# Editing a nanobody against a bacterial lipocalin

The target is a bacterial lipocalin family protein.

Target sequence: MFAVVSFSACSDDDDKDASIVGTWRHTREVGYEIYNGDKHEFDSTCSEANHGLIFNEDGTGKDTFDGGADNFTYTVNGKTLKIKYDGDDGWAEITINELTNSSLVLYEHGEQEETTNYYTRK

Starting nanobody, numbered sequentially rather than by an antibody scheme: QLQLVESGGGLVQAGGSLRLSCTASGSTVRMGWFRQGPGKEREFVAVIPIFSDDTYYVDSVKGRFTISRDNAKNTLYLQMNSLKSEDTAVYYCAALYAVYNREFYWGKGTRVTVSS

Co-folded model of the target and the binder:
């Protein structure tokens, strides 16, 4: 016997199924960097149409700019994105603060800096 | 890979001017200038984001140095005016990828010597 289940529930879990795979336009960067003990804050809006990220299904990707791209490999595990640019020896670890069908928000930090980058799906 | 090539250093009298250039190959988000004087640690001079004119300078160079870039040439500049002997250093171009980490990629440096 099939149990009747209410379909009125709106679940935030629908955004958990969004895939990072695709093409993303870089729209904003915000954060700070510390130099010589001084905090330098920034909040910049990107107007360049070709600046962004491409994530392929096969674990490859591109960091794109006008006239070219830098290639990387990546993995995603939960909210952790790891990226290794071609030619680098190690992996960068980045936090996925938001991933929906239209929005990608990437966060990174260290002792001397904290940066949040915003993307929209193209 | 990202590569940075500086030029424009030299010997100049105090009060004079120099213009440094740095050509980048590859994607960059923020570019800047650092310097290292004799017996000192490398210190920040100026930074400019790729997407805006939101520049920052260390206090000791404000009003004398101007950072700028030409995105079509992927080239960073530092105009240095009213130079002082304290500005003597090796000047390094630096750049940071958009999604990668807190460490800069560095050029080889260009030497600036300010004589009194």
């Amino acid at each position: 016997m099939f149990a009747v289940v209410s379909f009125s529930a709106c679940s935030d879990d629908d955004d958990k199924d969004a895939s990072i795979v695709g093409t993303w336009r870089h729209t904003r960067e915000v954060g700070y960097e510390i130099y010589n003990g001084d905090k330098h804050e920034f909040d910049s809006t990107c107007s360049e149409a070709n600046h962004g990220l491409i994530f392929n299904e096969d674990g490859t990707g591109k960091d794109t700019f006008d006239g070219g791209a830098d290639n990387f490999t990546y993995t995603v595990n939960g909210k952790t994105l790891k990226i290794k640019y071609d030619g680098d020896d190690g992996w960068a670890e980045i936090t996925i603060n938001e991933l929906t069908n239209s929005s990608l928000v990437l966060y990174e930090h260290g002792e001397q800096e904290e940066t949040t980058n915003y993307y929209t799906r193209k | 890979q990202l590569q940075l090539v500086e030029s424009g250093g030299g010997l100049v009298q105090a009060g004079g001017s120099l213009r440094l250039s740095c050509t980048a190959s590859g994607s960059t988000v923020r570019m800047g200038w650092f310097r290292q004087g004799p017996g000192k640690e490398r210190e920040f001079v100026a930074v400019i984001p790729i997407f805006s004119d939101d520049t920052y300078y260390v206090d000791s160079v404000k009003g004398r140095f101007t950072i700028s870039r030409d995105n079509a040439k992927n080239t960073l500049y530092l105009q240095m005016n009213s130079l002082k002997s304290e500005d003597t250093a090796v000047y390094y171009c630096a750049a940071l990828y958009a999604v990668y980490n807190r460490e800069f990629y560095w050029g080889k440096g260009t030497r600036v010597t300010v004589s009194s």

Every structure and binding outcome here comes from prediction, not measurement.

## Binder positions 56 and 51

Y56N is evaluated for its effect on binding, and the prediction is unfavorable. The binder's Tyr56 rests against the target's His40, but with asparagine there the nanobody cannot be placed confidently. A small amide may be a poor substitute for the broad ring, so Tyr56 stays.

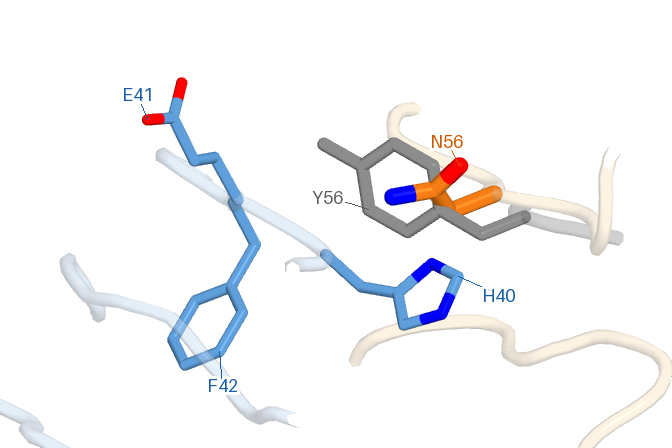
Y56N near target His40, Glu41 and Phe42, with the old side chain gray, the new one orange and target residues blue. Only one of the repeated predictions is pictured each time, with dashes for its possible hydrogen bonds; the text counts only contacts that most of the models share.

From what the model says, Y56T likely diminishes binding. Threonine also removes the ring that meets target His40 and leaves the pose uncertain. Together, the two mutants suggest that a small polar side chain offers too little surface here.

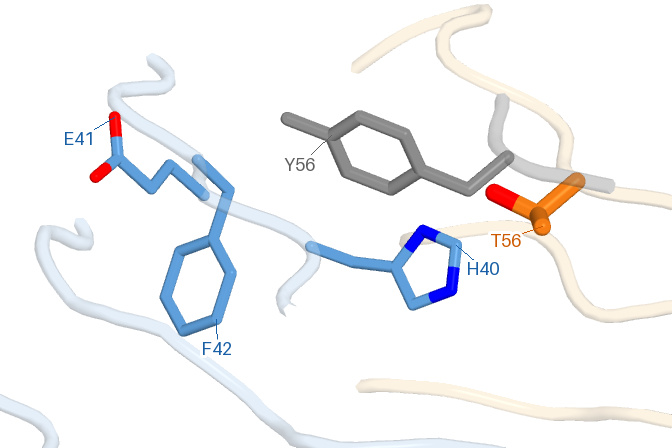
Y56T beside target His40, Glu41 and Phe42.

If F51Y goes ahead, the mutant is expected to match the best design so far as a binder. Phe51 lies against target His26, Cys46 and His51. Tyrosine keeps the first two and trades His51 for Glu29, Ser44 and Thr45, so these largely polar surroundings seem to accept a hydroxyl. Ties are not carried forward, and Phe51 stays.

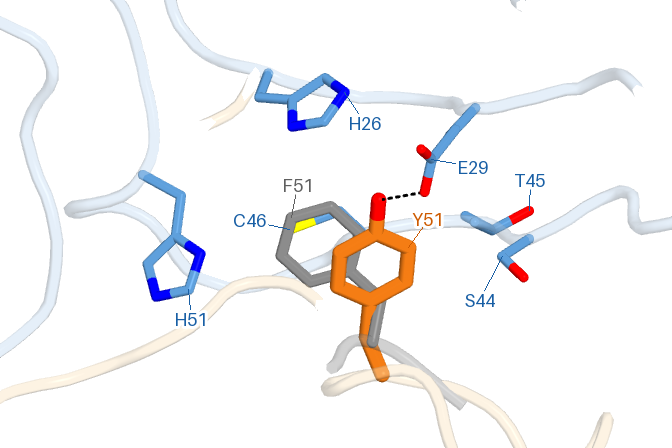
F51Y among target His26, Glu29, Ser44, Thr45, Cys46 and His51.

## The third binding loop near target Tyr85

The predicted affinity with Y100F roughly equals that of the best design so far. Tyr100 leans on target Tyr85, while phenylalanine also reaches Leu53, Ile83, Ile94 and Leu106. Dropping the hydroxyl plausibly suits this hydrophobic patch, yet the added contacts bring no clear advantage.

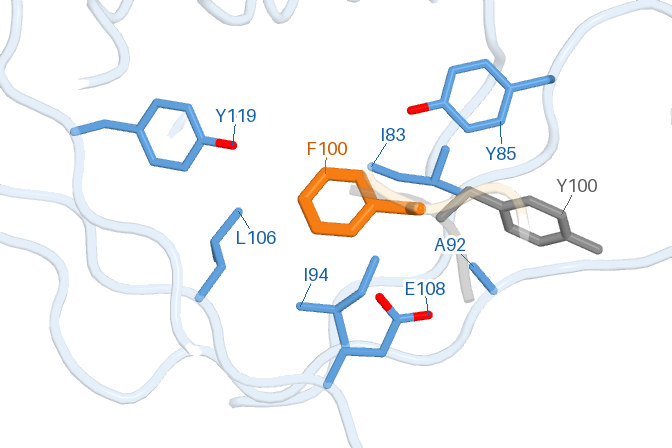
Y100F with target Ile83, Tyr85, Ile94 and Leu106.

For V99W, the computed call on binding is neutral. Val99 only grazes target Asp63, Tyr85 and Tyr119, and tryptophan adds an equally faint touch on Asn117. There appears to be room for bulk, but no reward for it.

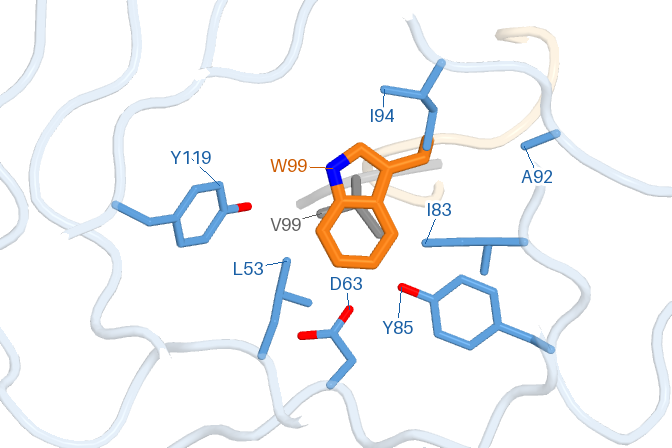
V99W near target Asp63, Tyr85 and Tyr119.

The model indicates that V99A likely weakens binding. No reliable pose emerges with alanine, which valine's faint contacts do not readily explain. Since tryptophan is tolerated, the position may need a minimum of bulk to fill space or shape the loop.

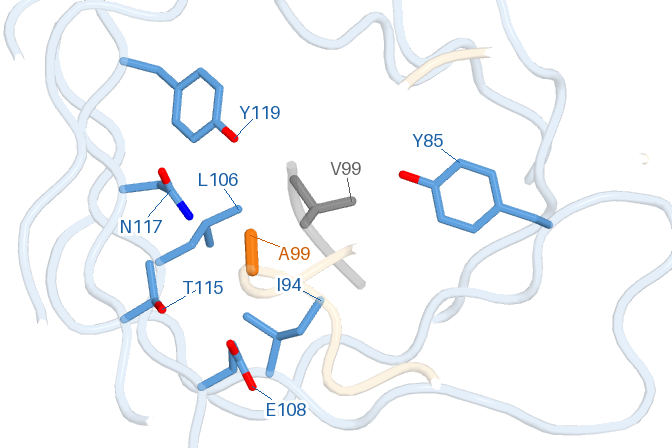
V99A near target Tyr85, Ile94, Leu106, Asn117 and Tyr119.

## Around target His26, Glu29 and Glu33

If R30M is made, the best design so far is predicted to remain the better binder. Arg30 forms salt bridges with target Glu29 and Glu33 and lies against Phe42. Methionine is long and flexible but uncharged, and the mutant finds no convincing placement, probably because it cannot pair with the glutamates.

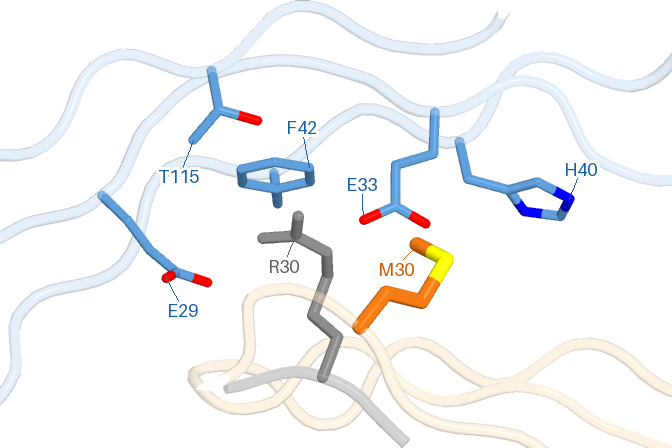
R30M facing target Glu29, Glu33 and Phe42.

The modelled affinity with A98I is about level with that of the best design so far. Ala98 just brushes target Asp63, whereas isoleucine contacts His26 and makes a backbone hydrogen bond to Asn117. The binder's Tyr100 also gains a hydrogen bond to target Asp88. These additions do not translate into an advantage, and alanine stays.

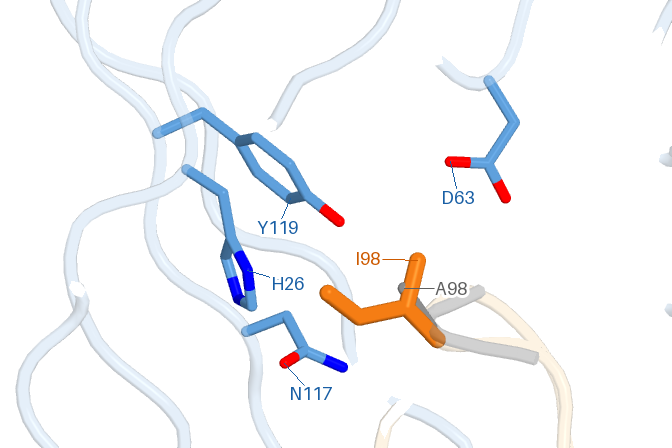
A98I with target His26, Asp63, Asn117 and Tyr119.

F51K is assessed for binding, and the prediction is unfavorable. The ring that meets target His26, Cys46 and His51 is gone, and no dependable pose remains. Although the target is acidic overall, this particular patch may be a poor home for a positive charge.

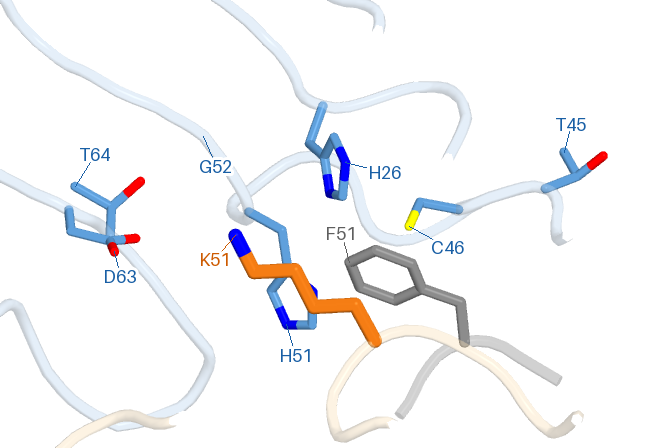
F51K beside target His26, Cys46 and His51.

According to the model, R30Y likely reduces binding. Tyrosine could in principle lie against target Phe42, but it cannot reproduce the salt bridges to Glu29 and Glu33, and the placement becomes uncertain. With both uncharged replacements faring worse, charge looks like the important feature of Arg30.

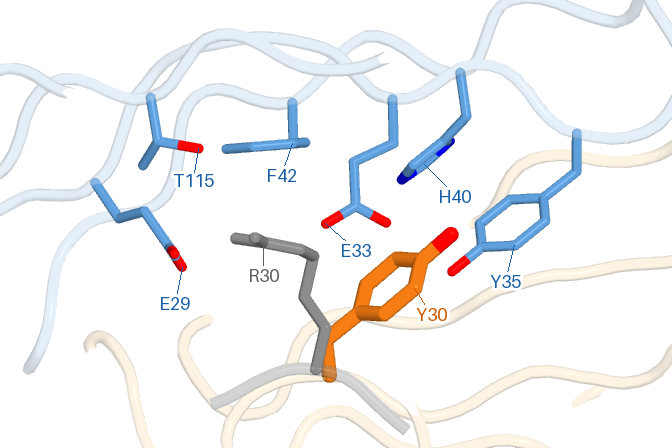
R30Y facing target Glu29, Glu33, Tyr35 and Phe42.

With F51Q in place, the mutant is expected to bind about as well as the best design so far. Glutamine keeps the contact with target Cys46, gives up His26 and His51, and hydrogen-bonds to Ser47 and Glu48. Those polar interactions may compensate for the missing ring.

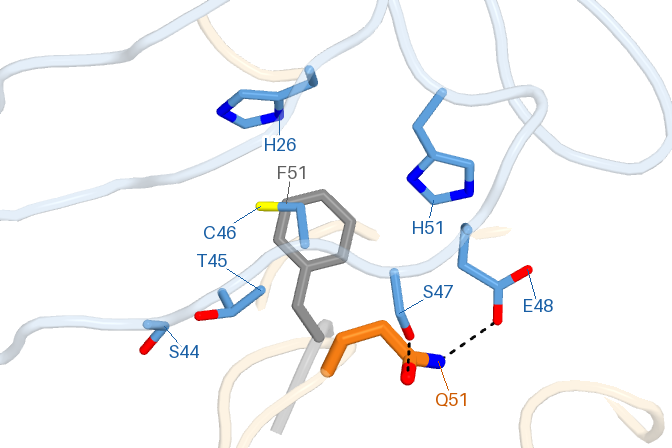
F51Q with target His26, Cys46, Ser47, Glu48 and His51.

## Around target Asp70, Tyr85 and Asp88

The computed affinity with N101R is close to that of the best design so far. Asn101 has no lasting partner on the target. Arginine forms salt bridges with target Asp70 and Asp88, lies against Tyr85 and hydrogen-bonds to the Asp86 backbone. However, the binder's Tyr97 loses its packing against target Asp70, which may offset the gain.

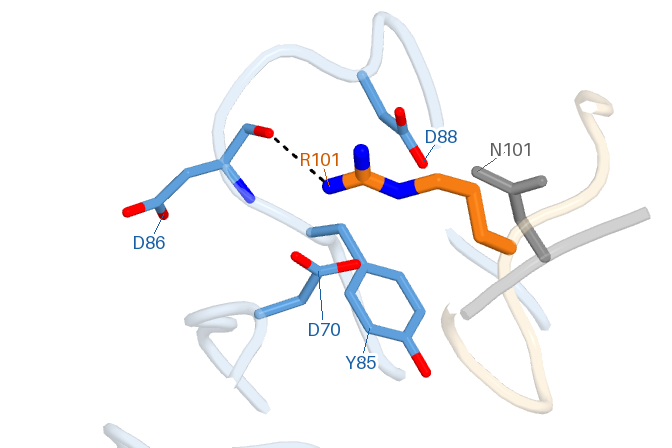
N101R near target Asp70, Tyr85, Asp86 and Asp88, with the old binder laid onto the new pose.

For Y105G, the predicted effect on binding is neutral. Tyr105 only skims target Asp88, and glycine makes no persistent contact. Binder Tyr97 again loses its packing against target Asp70, so neither contact seems essential in this pose.

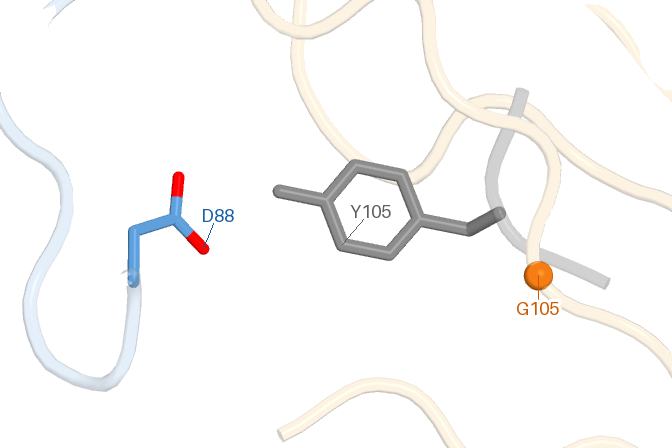
Y105G beside target Asp88.

From what the model says, S27G likely has little effect on binding. Ser27 sits against target Phe65, while glycine only brushes Phe65 and Asp70. The small serine side chain apparently contributes little.

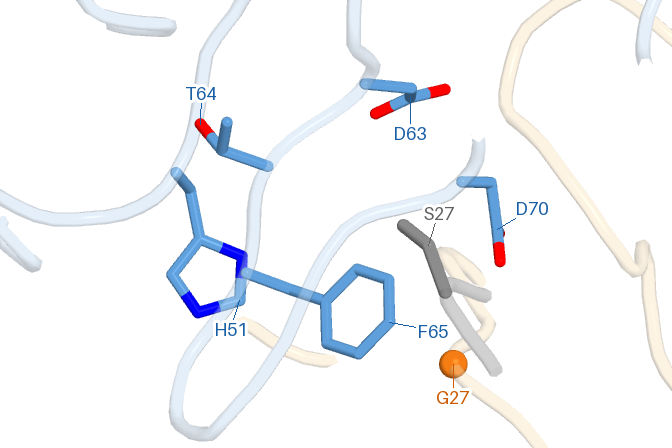
S27G near target Phe65 and Asp70.

If Y100L goes ahead, the prediction is a tie with the best design so far. Like phenylalanine, leucine keeps target Tyr85 and adds Leu53, Ile83, Ile94 and Leu106. Binder Val99 also settles against target Asn117, and binder Arg102 against target Glu108. Position 100 does not appear to need an aromatic ring.

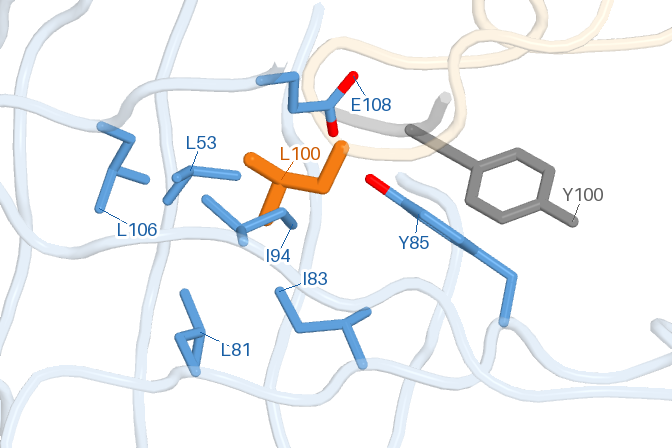
Y100L among target Leu53, Ile83, Tyr85, Ile94 and Leu106.

## The target strand from Phe42 to Cys46

The predicted affinity with F51T trails that of the best design so far. In place of the ring's contacts with target His26, Cys46 and His51, there is no trustworthy pose. Since tyrosine and glutamine are tolerated while lysine and threonine are not, binder position 51 seems to prefer an uncharged side chain with some reach.

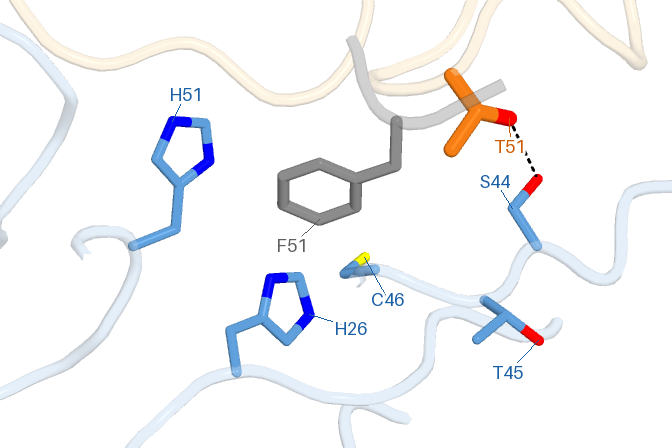
F51T beside target His26, Cys46 and His51.

D54R is evaluated for binding, and the computed call is unfavorable. Asp54 lightly touches target Phe42 and Asp43, and with arginine the model cannot settle on a placement. Reversing the charge next to an aspartate looks attractive on paper, and the contacts do not explain the result.

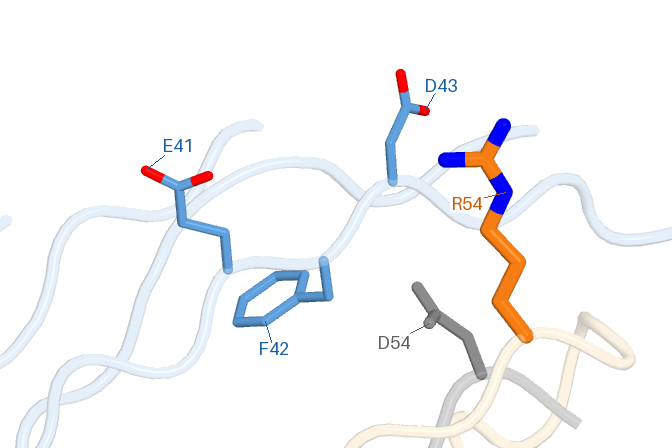
D54R near target Glu41, Phe42 and Asp43.

The model indicates that P49K likely enhances binding by a large margin. Pro49 scarcely reaches target Ser44, whereas lysine forms salt bridges with Glu29 and Glu33 and rests on Phe42, the same partners that binder Arg30 uses. Lysine probably suits this site because its hydrocarbon stem can lie on the ring while its charged tip meets the carboxylates. Removing proline may also relax the backbone. This mutant becomes the best design so far.

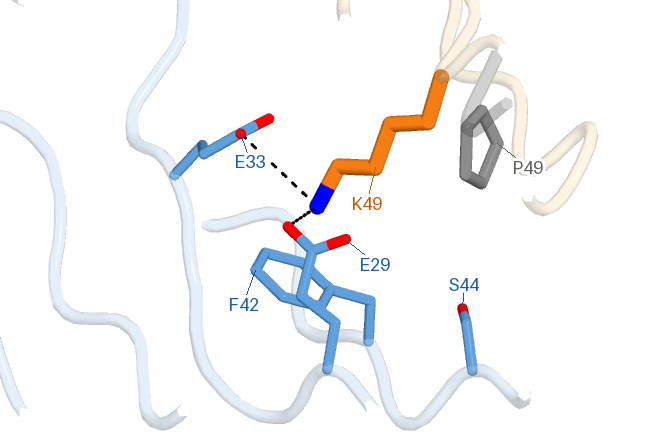
P49K with target Glu29, Glu33, Phe42 and Ser44.

## The hydrophobic patch beside target Tyr85

If Y100G is added to the P49K design, the mutant is predicted to outperform it as a binder. Before the edit, Tyr100 lies against target Tyr85, Ile94, Leu106 and Glu108, hydrogen-bonds to Asn117 and Tyr119, and makes a backbone hydrogen bond to Tyr85. Glycine makes only a backbone hydrogen bond to target Glu108, and the pose shifts.

Binder Gln1 now hydrogen-bonds to target Asp88, while binder Leu2 meets target Phe65 and makes a backbone hydrogen bond to Asp70. In exchange, binder Ser27 loses its packing against target Phe65, binder Lys49 its salt bridge to target Glu29, and binder Tyr56 its contact with target His40.

A small, flexible residue may let the whole nanobody seat more favorably. Phenylalanine and leucine, both neutral, keep much of tyrosine's bulk, although they were tested without Lys49. Y100G is carried forward.

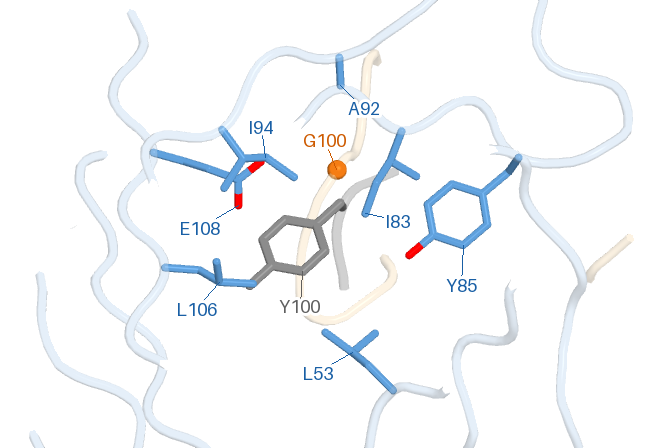
Y100G among target Leu53, Ile83, Tyr85, Ile94, Leu106 and Glu108.

## The whole interface

The best design overall is P49K/Y100G, which has a confidently modelled interface and is predicted to bind far better than the starting nanobody.

Final sequence: QLQLVESGGGLVQAGGSLRLSCTASGSTVRMGWFRQGPGKEREFVAVIKIFSDDTYYVDSVKGRFTISRDNAKNTLYLQMNSLKSEDTAVYYCAALYAVGNREFYWGKGTRVTVSS

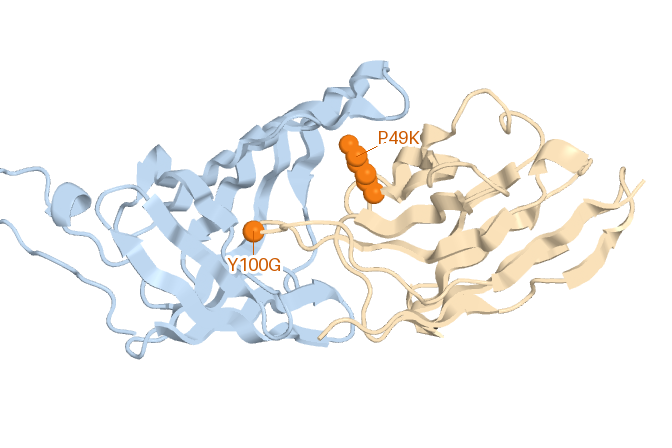
The final complex, with the target pale blue, the binder pale orange and the P49K/Y100G edits as orange spheres.

The predictions favor long, positively charged side chains at binder positions 30 and 49, facing the target's Glu29, Glu33 and Phe42 patch. They also favor an uncharged residue with reach at 51, tyrosine over small polar residues at 56, at least valine's bulk at 99 and, with Lys49 present, glycine at 100.

In the final pose, binder Val99 occupies the hydrophobic patch of target Leu53, Ile94 and Leu106, while binder Phe44, Val47 and Tyr56 gather on target Tyr35. Binder Tyr97 contacts target Asp63, Phe65, Asp70 and Tyr85, and binder Arg102 pairs with target Asp89, though no mutant tests either binder residue.

The predictions argue against removing the charge at 30, shrinking 56 or 99, and placing lysine or threonine at 51 or arginine at 54. On this acidic target they reward positive charge only in particular places, and extra contacts alone do not ensure stronger predicted binding.